# Reading a Basic Surface: A Tutorial in Binder Design

How does a small protein hold on to a surface crowded with positive charge? The target here is a histidine phosphatase family protein from the PVC group, a family whose members use a histidine to take up phosphate during catalysis. The chosen site is rich in arginine and lysine, but it also exposes a tryptophan and some nonpolar loop residues. A binder therefore has two jobs: answer the charge and cover the greasy patches.

Structures and binding outcomes alike are computed by a prediction model; none is measured.

Target sequence: MKELTIIRHAKSDWGDASLDDHDRPLNQRGSRDAPAMGKALAERGVRPEVIVSSTANRAFTTACLIAKEIGYPEDEIVRREALYLPRPDQVLQVLRDLDEDFGSAMIFGHNPGFHELAWQMTRPSERDELDQFPTCAVARLKLPIEFWGEIDFGVGELVEFLYPKAL

Starting binder sequence: MRIFSYIDPETNRVIAQATQDGNTVSVSGYKAFSGSKFSKKLDEEEKEEHRKDPEMAVKEAIDDNGIIIDFSKLVRKESEQ

Backbone model:
Amino acid sequence: MKELTIIRHAKSDWGDASLDDHDRPLNQRGSRDAPAMGKALAERGVRPEVIVSSTANRAFTTACLIAKEIGYPEDEIVRREALYLPRPDQVLQVLRDLDEDFGSAMIFGHNPGFHELAWQMTRPSERDELDQFPTCAVARLKLPIEFWGEIDFGVGELVEFLYPKAL
Amino acid sequence: MRIFSYIDPETNRVIAQATQDGNTVSVSGYKAFSGSKFSKKLDEEEKEEHRKDPEMAVKEAIDDNGIIIDFSKLVRKESEQ
Repeated sequence: MKELTIIRHAKSDWGDASLDDHDRPLNQRGSRDAPAMGKALAERGVRPEVIVSSTANRAFTTACLIAKEIGYPEDEIVRREALYLPRPDQVLQVLRDLDEDFGSAMIFGHNPGFHELAWQMTRPSERDELDQFPTCAVARLKLPIEFWGEIDFGVGELVEFLYPKAL
Repeated sequence: MRIFSYIDPETNRVIAQATQDGNTVSVSGYKAFSGSKFSKKLDEEEKEEHRKDPEMAVKEAIDDNGIIIDFSKLVRKESEQ
């Protein structure tokens, strides 16, 4: 059994047109929402053994803010360009390459790929809960696999779906 | 009523748009993987951001639900009804 937590970055700022998309920061609302979601995860006892984040500023900043609330060291967060605006199959490959000693993982990235990933990973009977995947949404999955190399679509149990406006 | 739209020049379809009707601002468009339409009313913080930069609400809605993030490939249109 593996646990996977899929997180979309918090709300970002569009106000500086000189920035590349990769470098866009969180806006003020995103900077409030990410710690709030981190506290919600801490209250639920969520303790990932590895955190992997997109390299994009908005995703990594969200990861750092949530990591602080759950007591995960910021300098241990793994950054992967493959999580920047990915297709779902690219995210699966990142997950398949995880150290098999990790029992749980938390990943940070972007829509539409992360929304589609959460939806496709989740067993069909629970997919209606994932009609939307807003900023800072959190999908917590249990995967009936022993090794990360076995990860594939359609078998995940949706343990919980959270987002800032639902708190 | 004011409308701000982003249009795919290859198909001439509206990808997403913001509509202001009095004190209500709504964003609508198409979801990335289902293709279904969505519509969302802006909350008070989002309305303040829209007032300052009307393109921001549409960009955010595309980012939330769309596939296209390269706005330089879209045609921008403003209109009033």

In the starting model, the binder's D43, E45, E46 and E49 face a basic group on the target: K11, R29, R32 and K165, with N27 nearby. On the binder's second helix, M56 and K59 lie against target W14, E60 pairs with K11, and D63 and D64 pair with R8. Binder F33 sits apart, against target H115, E116 and W119.

Every replacement below is in the binder. Each trial changes the incumbent, the best design so far, and only a better-ranked variant takes its place.

## 1. F33I

Is F33I, in a binder loop, something I'd regret ordering, binding-wise?

Prediction: No, it improves binding.

F33 covers target H115, E116 and W119; I33 touches nothing steadily. The pose shifts, and binder D63 gains salt bridges with target R24 and R58, while K41's backbone hydrogen-bonds to K165. Binder K31 loses its salt bridge with D131. Perhaps the added charge pairing outweighs the lost aromatic contact. I33 joins the incumbent.

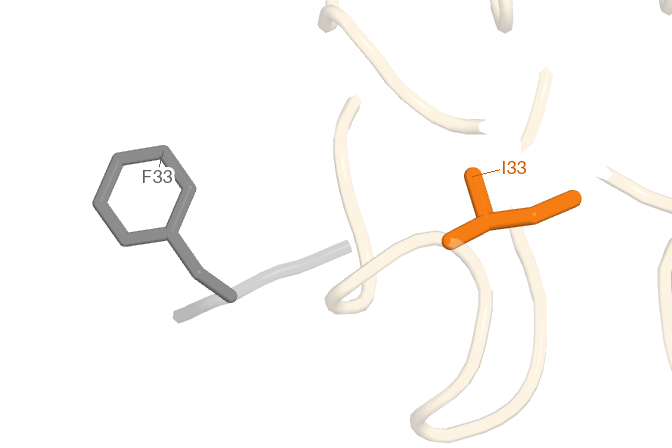
Close-up of F33I, old side chain gray and new one orange, with the old binder laid onto the new pose and no target residue close enough to be drawn. Each close-up shows one of several predicted models, with close polar atoms joined by dashes; the text counts only contacts that most of the models share.

## 2. K52E

Does K52E, on the first helix, sacrifice binding strength?

Prediction: Yes, much of it is sacrificed.

Neither K52 nor E52 steadily touches the target, yet the pose shifts. K41's backbone bond to target K165 disappears, as does K59's packing on W14, while K31 regains D131. The contacts show what is lost but not why a distant charge reversal would cause it. The incumbent keeps K52.

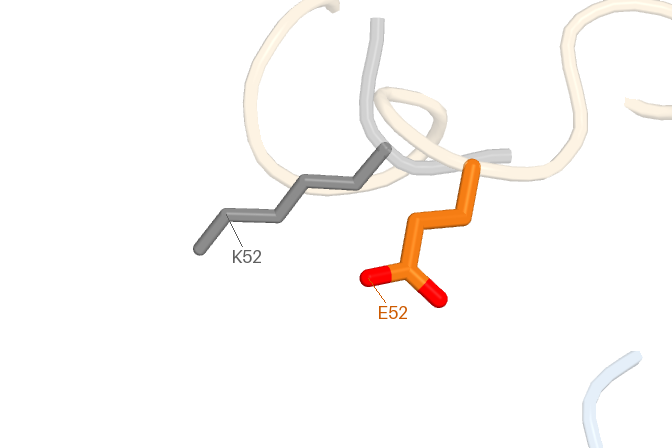
Close-up of K52E, with no target residue close enough to be drawn.

## 3. E49W

Would you expect E49W, also on the first helix, to destabilise the binder–target complex?

Prediction: Yes, the complex is likely destabilised, and strongly.

In the incumbent, E49 forms a salt bridge with target K11. Tryptophan is bulky and uncharged, so it cannot replace that pairing, which may be why the model finds no reliable placement for the variant. E49 stays.

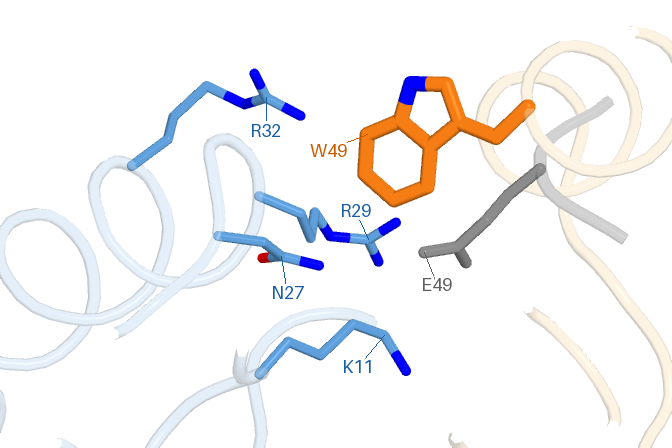
Close-up of E49W, with target residues K11, N27, R29 and R32.

## 4. I68R

Could you please describe how the I68R variant fares against the target compared with the incumbent?

Prediction: It fares far worse.

I68, in a loop, packs on target D21 and L85. R68 turns up instead beside P112 and E116, pairing with the latter's acid. Meanwhile D63 loses R24 and R58. One new salt bridge probably does not repay two lost ones plus a nonpolar contact. I68 is retained.

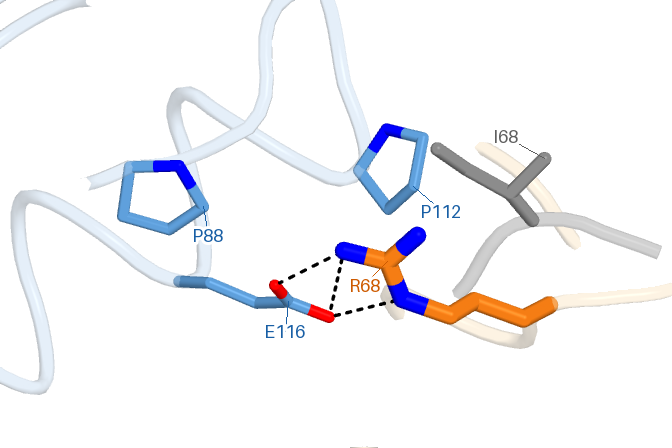
Close-up of I68R, with the old binder laid onto the new pose and target residues P88, P112 and E116.

## 5. E45W + E46Y + D64Y

Is E45W + E46Y + D64Y something I'd regret ordering, binding-wise?

Prediction: Very probably; binding gets much worse.

E45 pairs with target R29 and R32, E46 with K11 and K165, and D64 with R8 while hydrogen-bonding to N111. Three acids give way to uncharged aromatics, and the predicted pose becomes unreliable. Losing three negative charges on a basic surface is a likely reason, though the trial cannot say which matters most. All three acids stay.

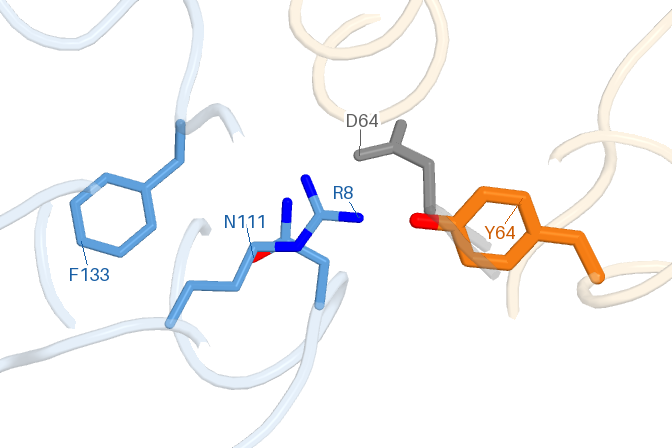
Close-up of D64Y, with the variant laid onto the earlier design's pose and target residues R8, N111 and F133.

## 6. E46D + M56R + D63L

Does E46D + M56R + D63L sacrifice binding strength?

Prediction: Yes, a great deal is sacrificed.

D46 still reaches target K11 and R29, and R56 still packs on W14 as M56 did. The starkest change is at 63, where the acid pairs with R8, R24 and R58 but leucine can only lie against N111, its backbone bonding there. Lost charge at 63 is a plausible cause, not an isolated one. The incumbent is unchanged.

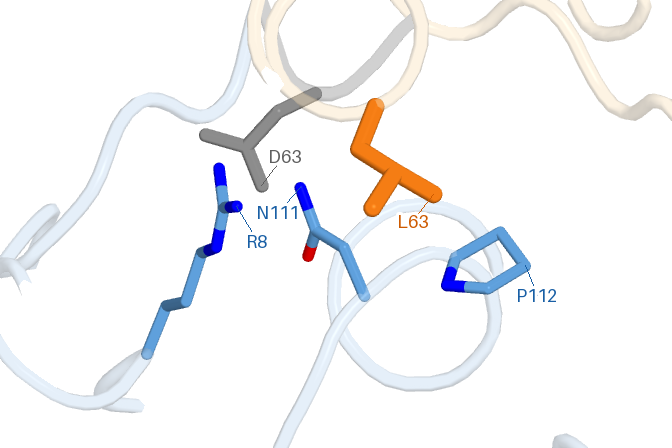
Close-up of D63L, with the old binder laid onto the new pose and target residues R8, N111 and P112.

## 7. D43E + E45D + D64E

Would you expect D43E + E45D + D64E to destabilise the binder–target complex?

Prediction: Yes, it is likely destabilised, and severely.

Every replacement keeps its negative charge. D43 pairs with target R29 and packs on K165, E45 holds R29 and R32, and D64 holds R8 and N111. With only side-chain length altered, the model no longer places the binder dependably. This suggests that length matters as well as charge, somewhere among these three. The original acids remain.

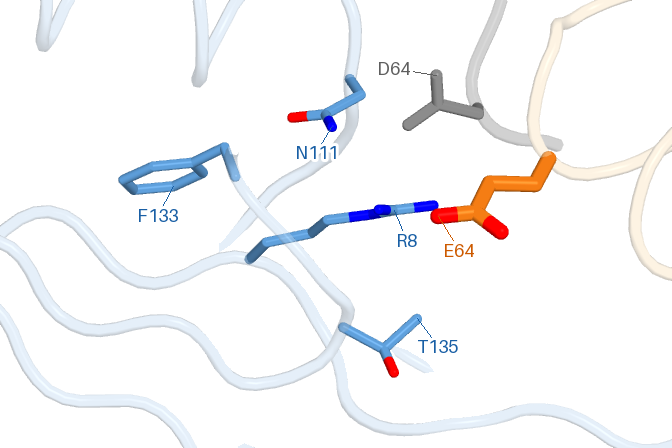
Close-up of D64E, with the variant laid onto the earlier design's pose and target residues R8, N111, F133 and T135.

## 8. K40R + K41F + L42F

Could you please describe how the K40R + K41F + L42F variant fares against the target compared with the incumbent?

Prediction: It fares far worse.

K40 sits near target K11, like charge beside like, and arginine would not relieve that. K41 touches K165 through its backbone, and L42 only grazes the same lysine. Two bulky aromatics may disturb this edge, but the variant's pose is too uncertain to show how. None of the three is adopted.

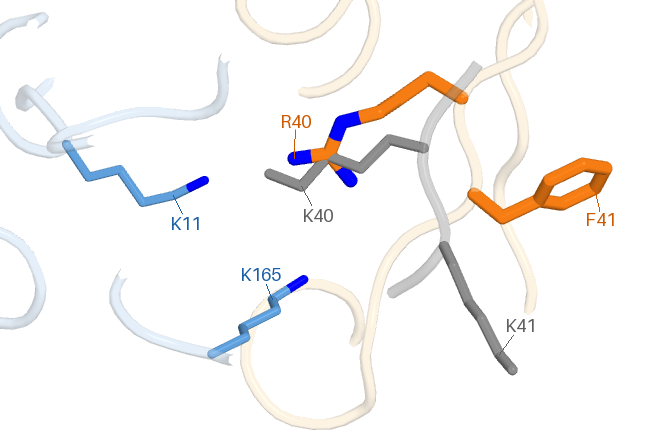
Close-up of K40R and K41F, with target residues K11 and K165.

## 9. D43N + K59A + I62L

Is D43N + K59A + I62L something I'd regret ordering, binding-wise?

Prediction: Probably; binding gets worse.

N43 lacks the charge that pairs D43 with target R29, and its steady contacts vanish. A59 still packs on W14, but L62 loses the hold I62 had there. E45 also gives up R32 as the pose shifts. Weaker charge pairing is a fair guess at the cause, with the three changes inseparable. D43, K59 and I62 stay.

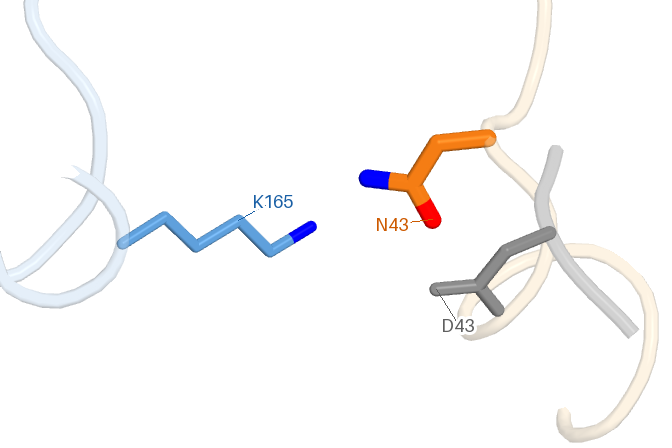
Close-up of D43N, with the old binder laid onto the new pose and target residue K165.

## 10. D43Y + E60Y + D63M

Does D43Y + E60Y + D63M sacrifice binding strength?

Prediction: Yes, a large share is sacrificed.

The incumbent's D43 pairs with target R29, E60 with K11, and D63 with R8, R24 and R58. All three replacements are uncharged, and no trustworthy pose emerges. Stripping acids from opposite so many basic residues probably hurts, whichever loss dominates. The incumbent keeps them.

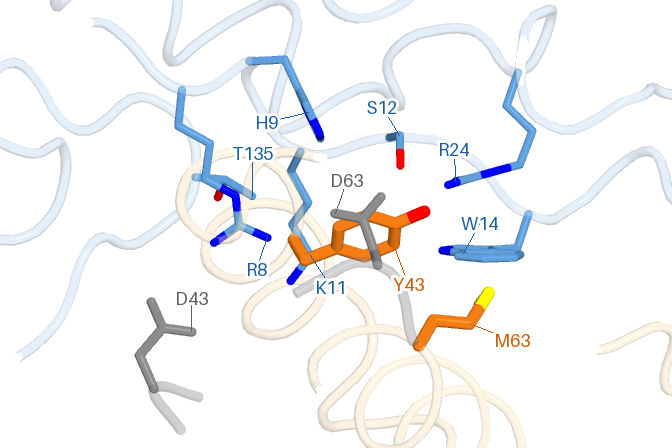
Close-up of D63M and D43Y, with the variant laid onto the earlier design's pose and target residues R8, H9, K11, S12, W14, R24 and T135.

## 11. K59M + G66F + I68W

Would you expect K59M + G66F + I68W to destabilise the binder–target complex?

Prediction: Yes, it is likely much less stable.

M59 no longer packs on target W14, F66 finds no steady partner, and W68 trades D21 and L85 for P112. The pose moves, and E46 loses K11. Large side chains at 66 and 68 may simply fit poorly, though their effects are not separated. The set is dropped.

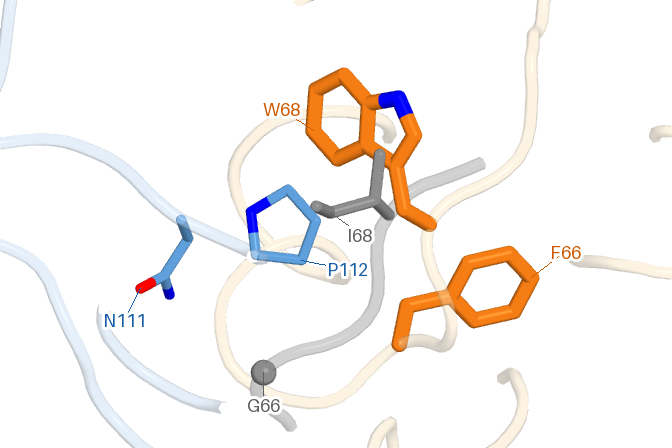
Close-up of I68W and G66F, with the old binder laid onto the new pose and target residues N111 and P112.

## 12. E60A + N65G + I68L

Could you please describe how the E60A + N65G + I68L variant fares against the target compared with the incumbent?

Prediction: It fares worse.

A60 cannot form E60's salt bridge with target K11, and G65 loses N65's light touch on N111 and P112. L68 keeps L85 but swaps D21 for P112. With E49 also losing K11 and D63 losing R24, reduced charge pairing is the likeliest explanation. E60, N65 and I68 return.

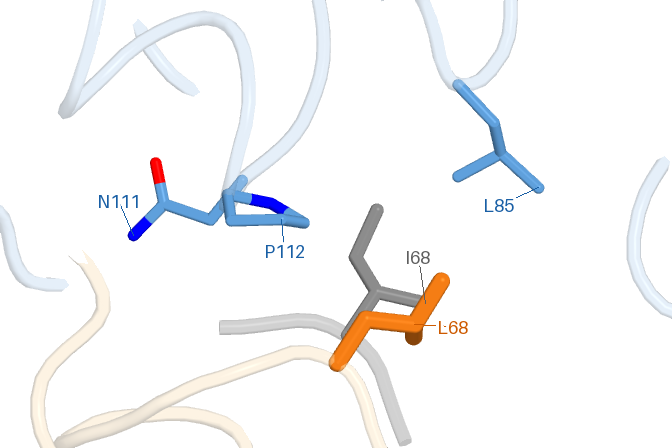
Close-up of I68L, with the old binder laid onto the new pose and target residues L85, N111 and P112.

## 13. E45D + K59Q + D63E

Is E45D + K59Q + D63E something I'd regret ordering, binding-wise?

Prediction: Very likely; binding gets much worse.

Both acids keep their charge but change length: E45 faces target R29 and R32, D63 faces R8, R24 and R58. K59, which packs on W14, becomes neutral. The model offers no dependable pose, so an altered fit at the acids is only a possible reason. The incumbent holds.

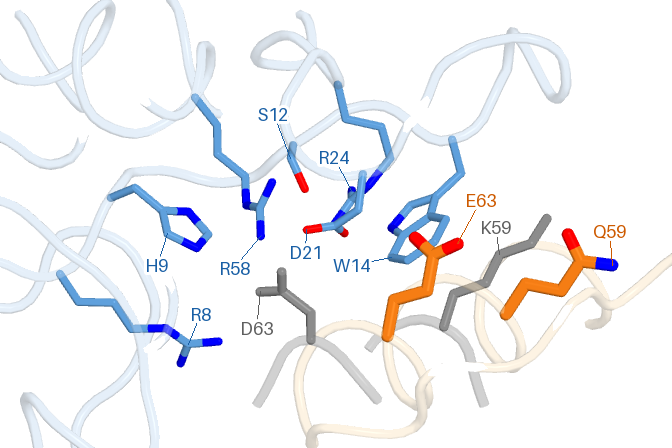
Close-up of D63E and K59Q, with the variant laid onto the earlier design's pose and target residues R8, H9, S12, W14, D21, R24 and R58.

## 14. Y30F + D53N + N65L

Does Y30F + D53N + N65L sacrifice binding strength?

Prediction: No, strength improves greatly.

Positions 30 and 53 lie in loops without steady target contact, before and after. At the end of the second helix, L65 grazes target N111 and P112 just as N65 does. Leucine may suit the proline better, being nonpolar, but the contacts barely change and do not explain so large a gain. Credit belongs to the set. All three replacements join I33 in the new incumbent.

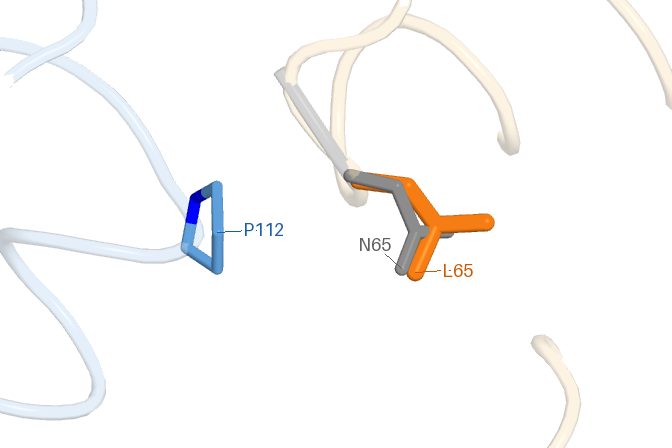
Close-up of N65L, with target residue P112.

## 15. D43N + K59V + F71Y

Would you expect D43N + K59V + F71Y to destabilise the binder–target complex?

Prediction: Yes, it is likely destabilised, and badly.

V59 still packs on target W14, and Y71 packs there and on A17, more than F71 manages. N43, however, loses both R29 and K165. Extra aromatic contact apparently does not compensate, and the missing charge at 43 is one candidate cause. The incumbent stands.

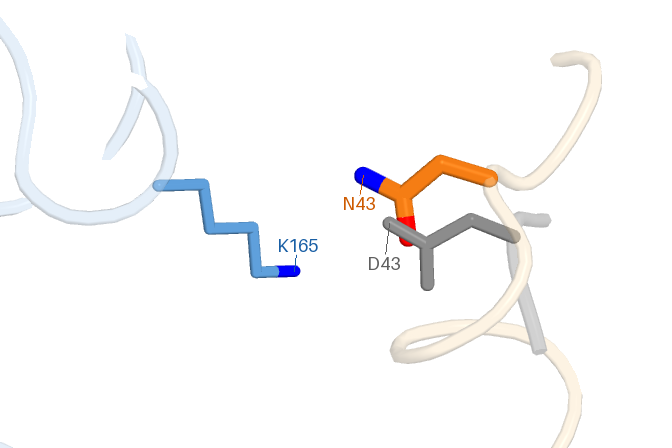
Close-up of D43N, with the old binder laid onto the new pose and target residue K165.

## 16. E46R

Could you please describe how the E46R variant fares against the target compared with the incumbent?

Prediction: It fares far worse.

E46 bridges target K11 and K165. Arginine reverses the charge, so attraction probably becomes repulsion, and the pose loses all certainty. E46 stays.

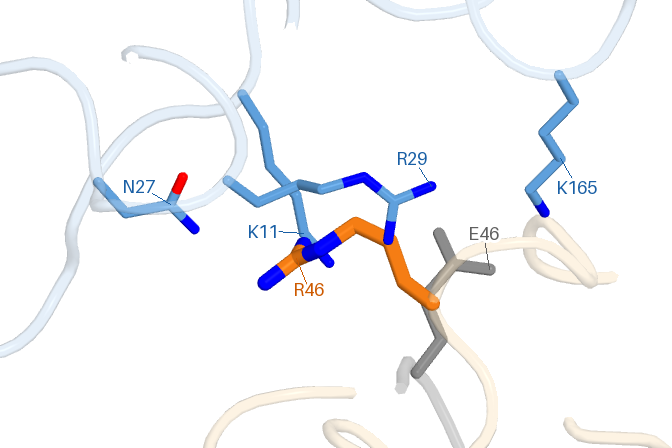
Close-up of E46R, with the variant laid onto the earlier design's pose and target residues K11, N27, R29 and K165.

## 17. F71L

Is F71L, in the loop near the binder's end, something I'd regret ordering, binding-wise?

Prediction: Very probably; binding gets much worse.

F71 only brushes target W14, and L71 loses even that. E46 gains a salt bridge with R29, yet the ranking falls steeply. Loss of an aromatic neighbour for W14 may contribute, but so slight a contact hardly accounts for the drop. F71 is kept.

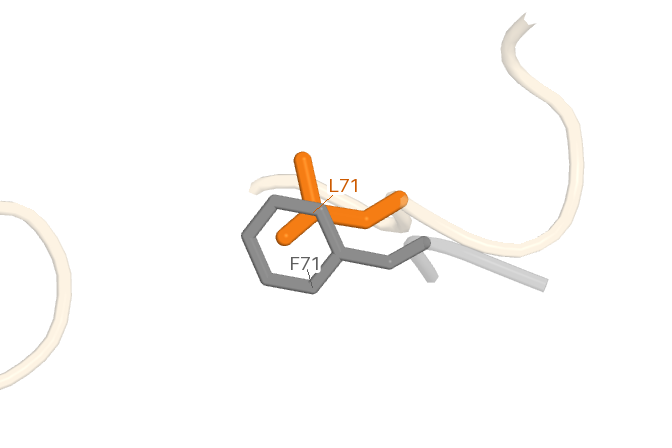
Close-up of F71L, with the old binder laid onto the new pose and no target residue close enough to be drawn.

## The best design

The overall best is the variant from trial 14, carrying Y30F, F33I, D53N and N65L. It is predicted to bind far better than the start, in a confidently modelled pose.

Final binder sequence: MRIFSYIDPETNRVIAQATQDGNTVSVSGFKAISGSKFSKKLDEEEKEEHRKNPEMAVKEAIDDLGIIIDFSKLVRKESEQ

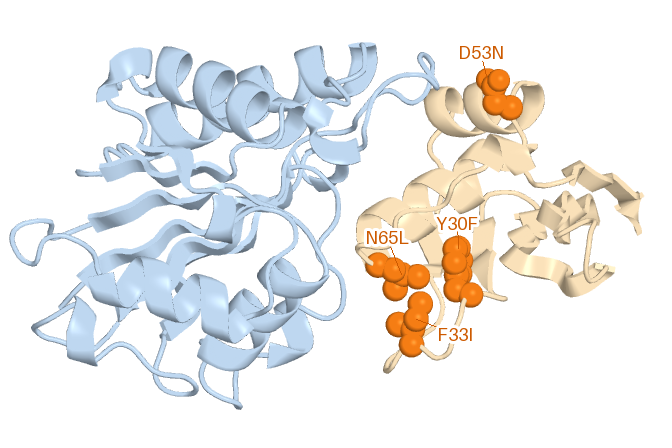
The whole final complex, target pale blue and binder pale orange, with the side chains that differ from the start as orange spheres.

## What this target wants from a binder

The predictions favor acids opposite the target's basic residues. Binder D43, E45, E46 and E49 answer K11, R29, R32 and K165; E60 adds to K11; D63 and D64 answer R8, with D63 also reaching R24 and R58. E49W and E46R, each tried alone, point to keeping acids at 49 and 46. Elsewhere the acids were changed only in groups, so their individual worth is less certain. Swapping aspartate and glutamate is also disfavored in the sets tried, so matching charge alone may not suffice.

Around target W14, the predictions favor keeping M56, K59, I62 and F71, though only F71L tests one of these alone. At 68, isoleucine is preferred: arginine fails alone, and leucine and tryptophan fail within sets. Leucine at 65 belongs to the winning set, but its own share is unknown.

Contact counts for less than it seems. F33I gives up its contacts and still improves the prediction, while K52E worsens it from a position that touches nothing. Avoid removing or reversing the interface acids, and test distant replacements singly before trusting them.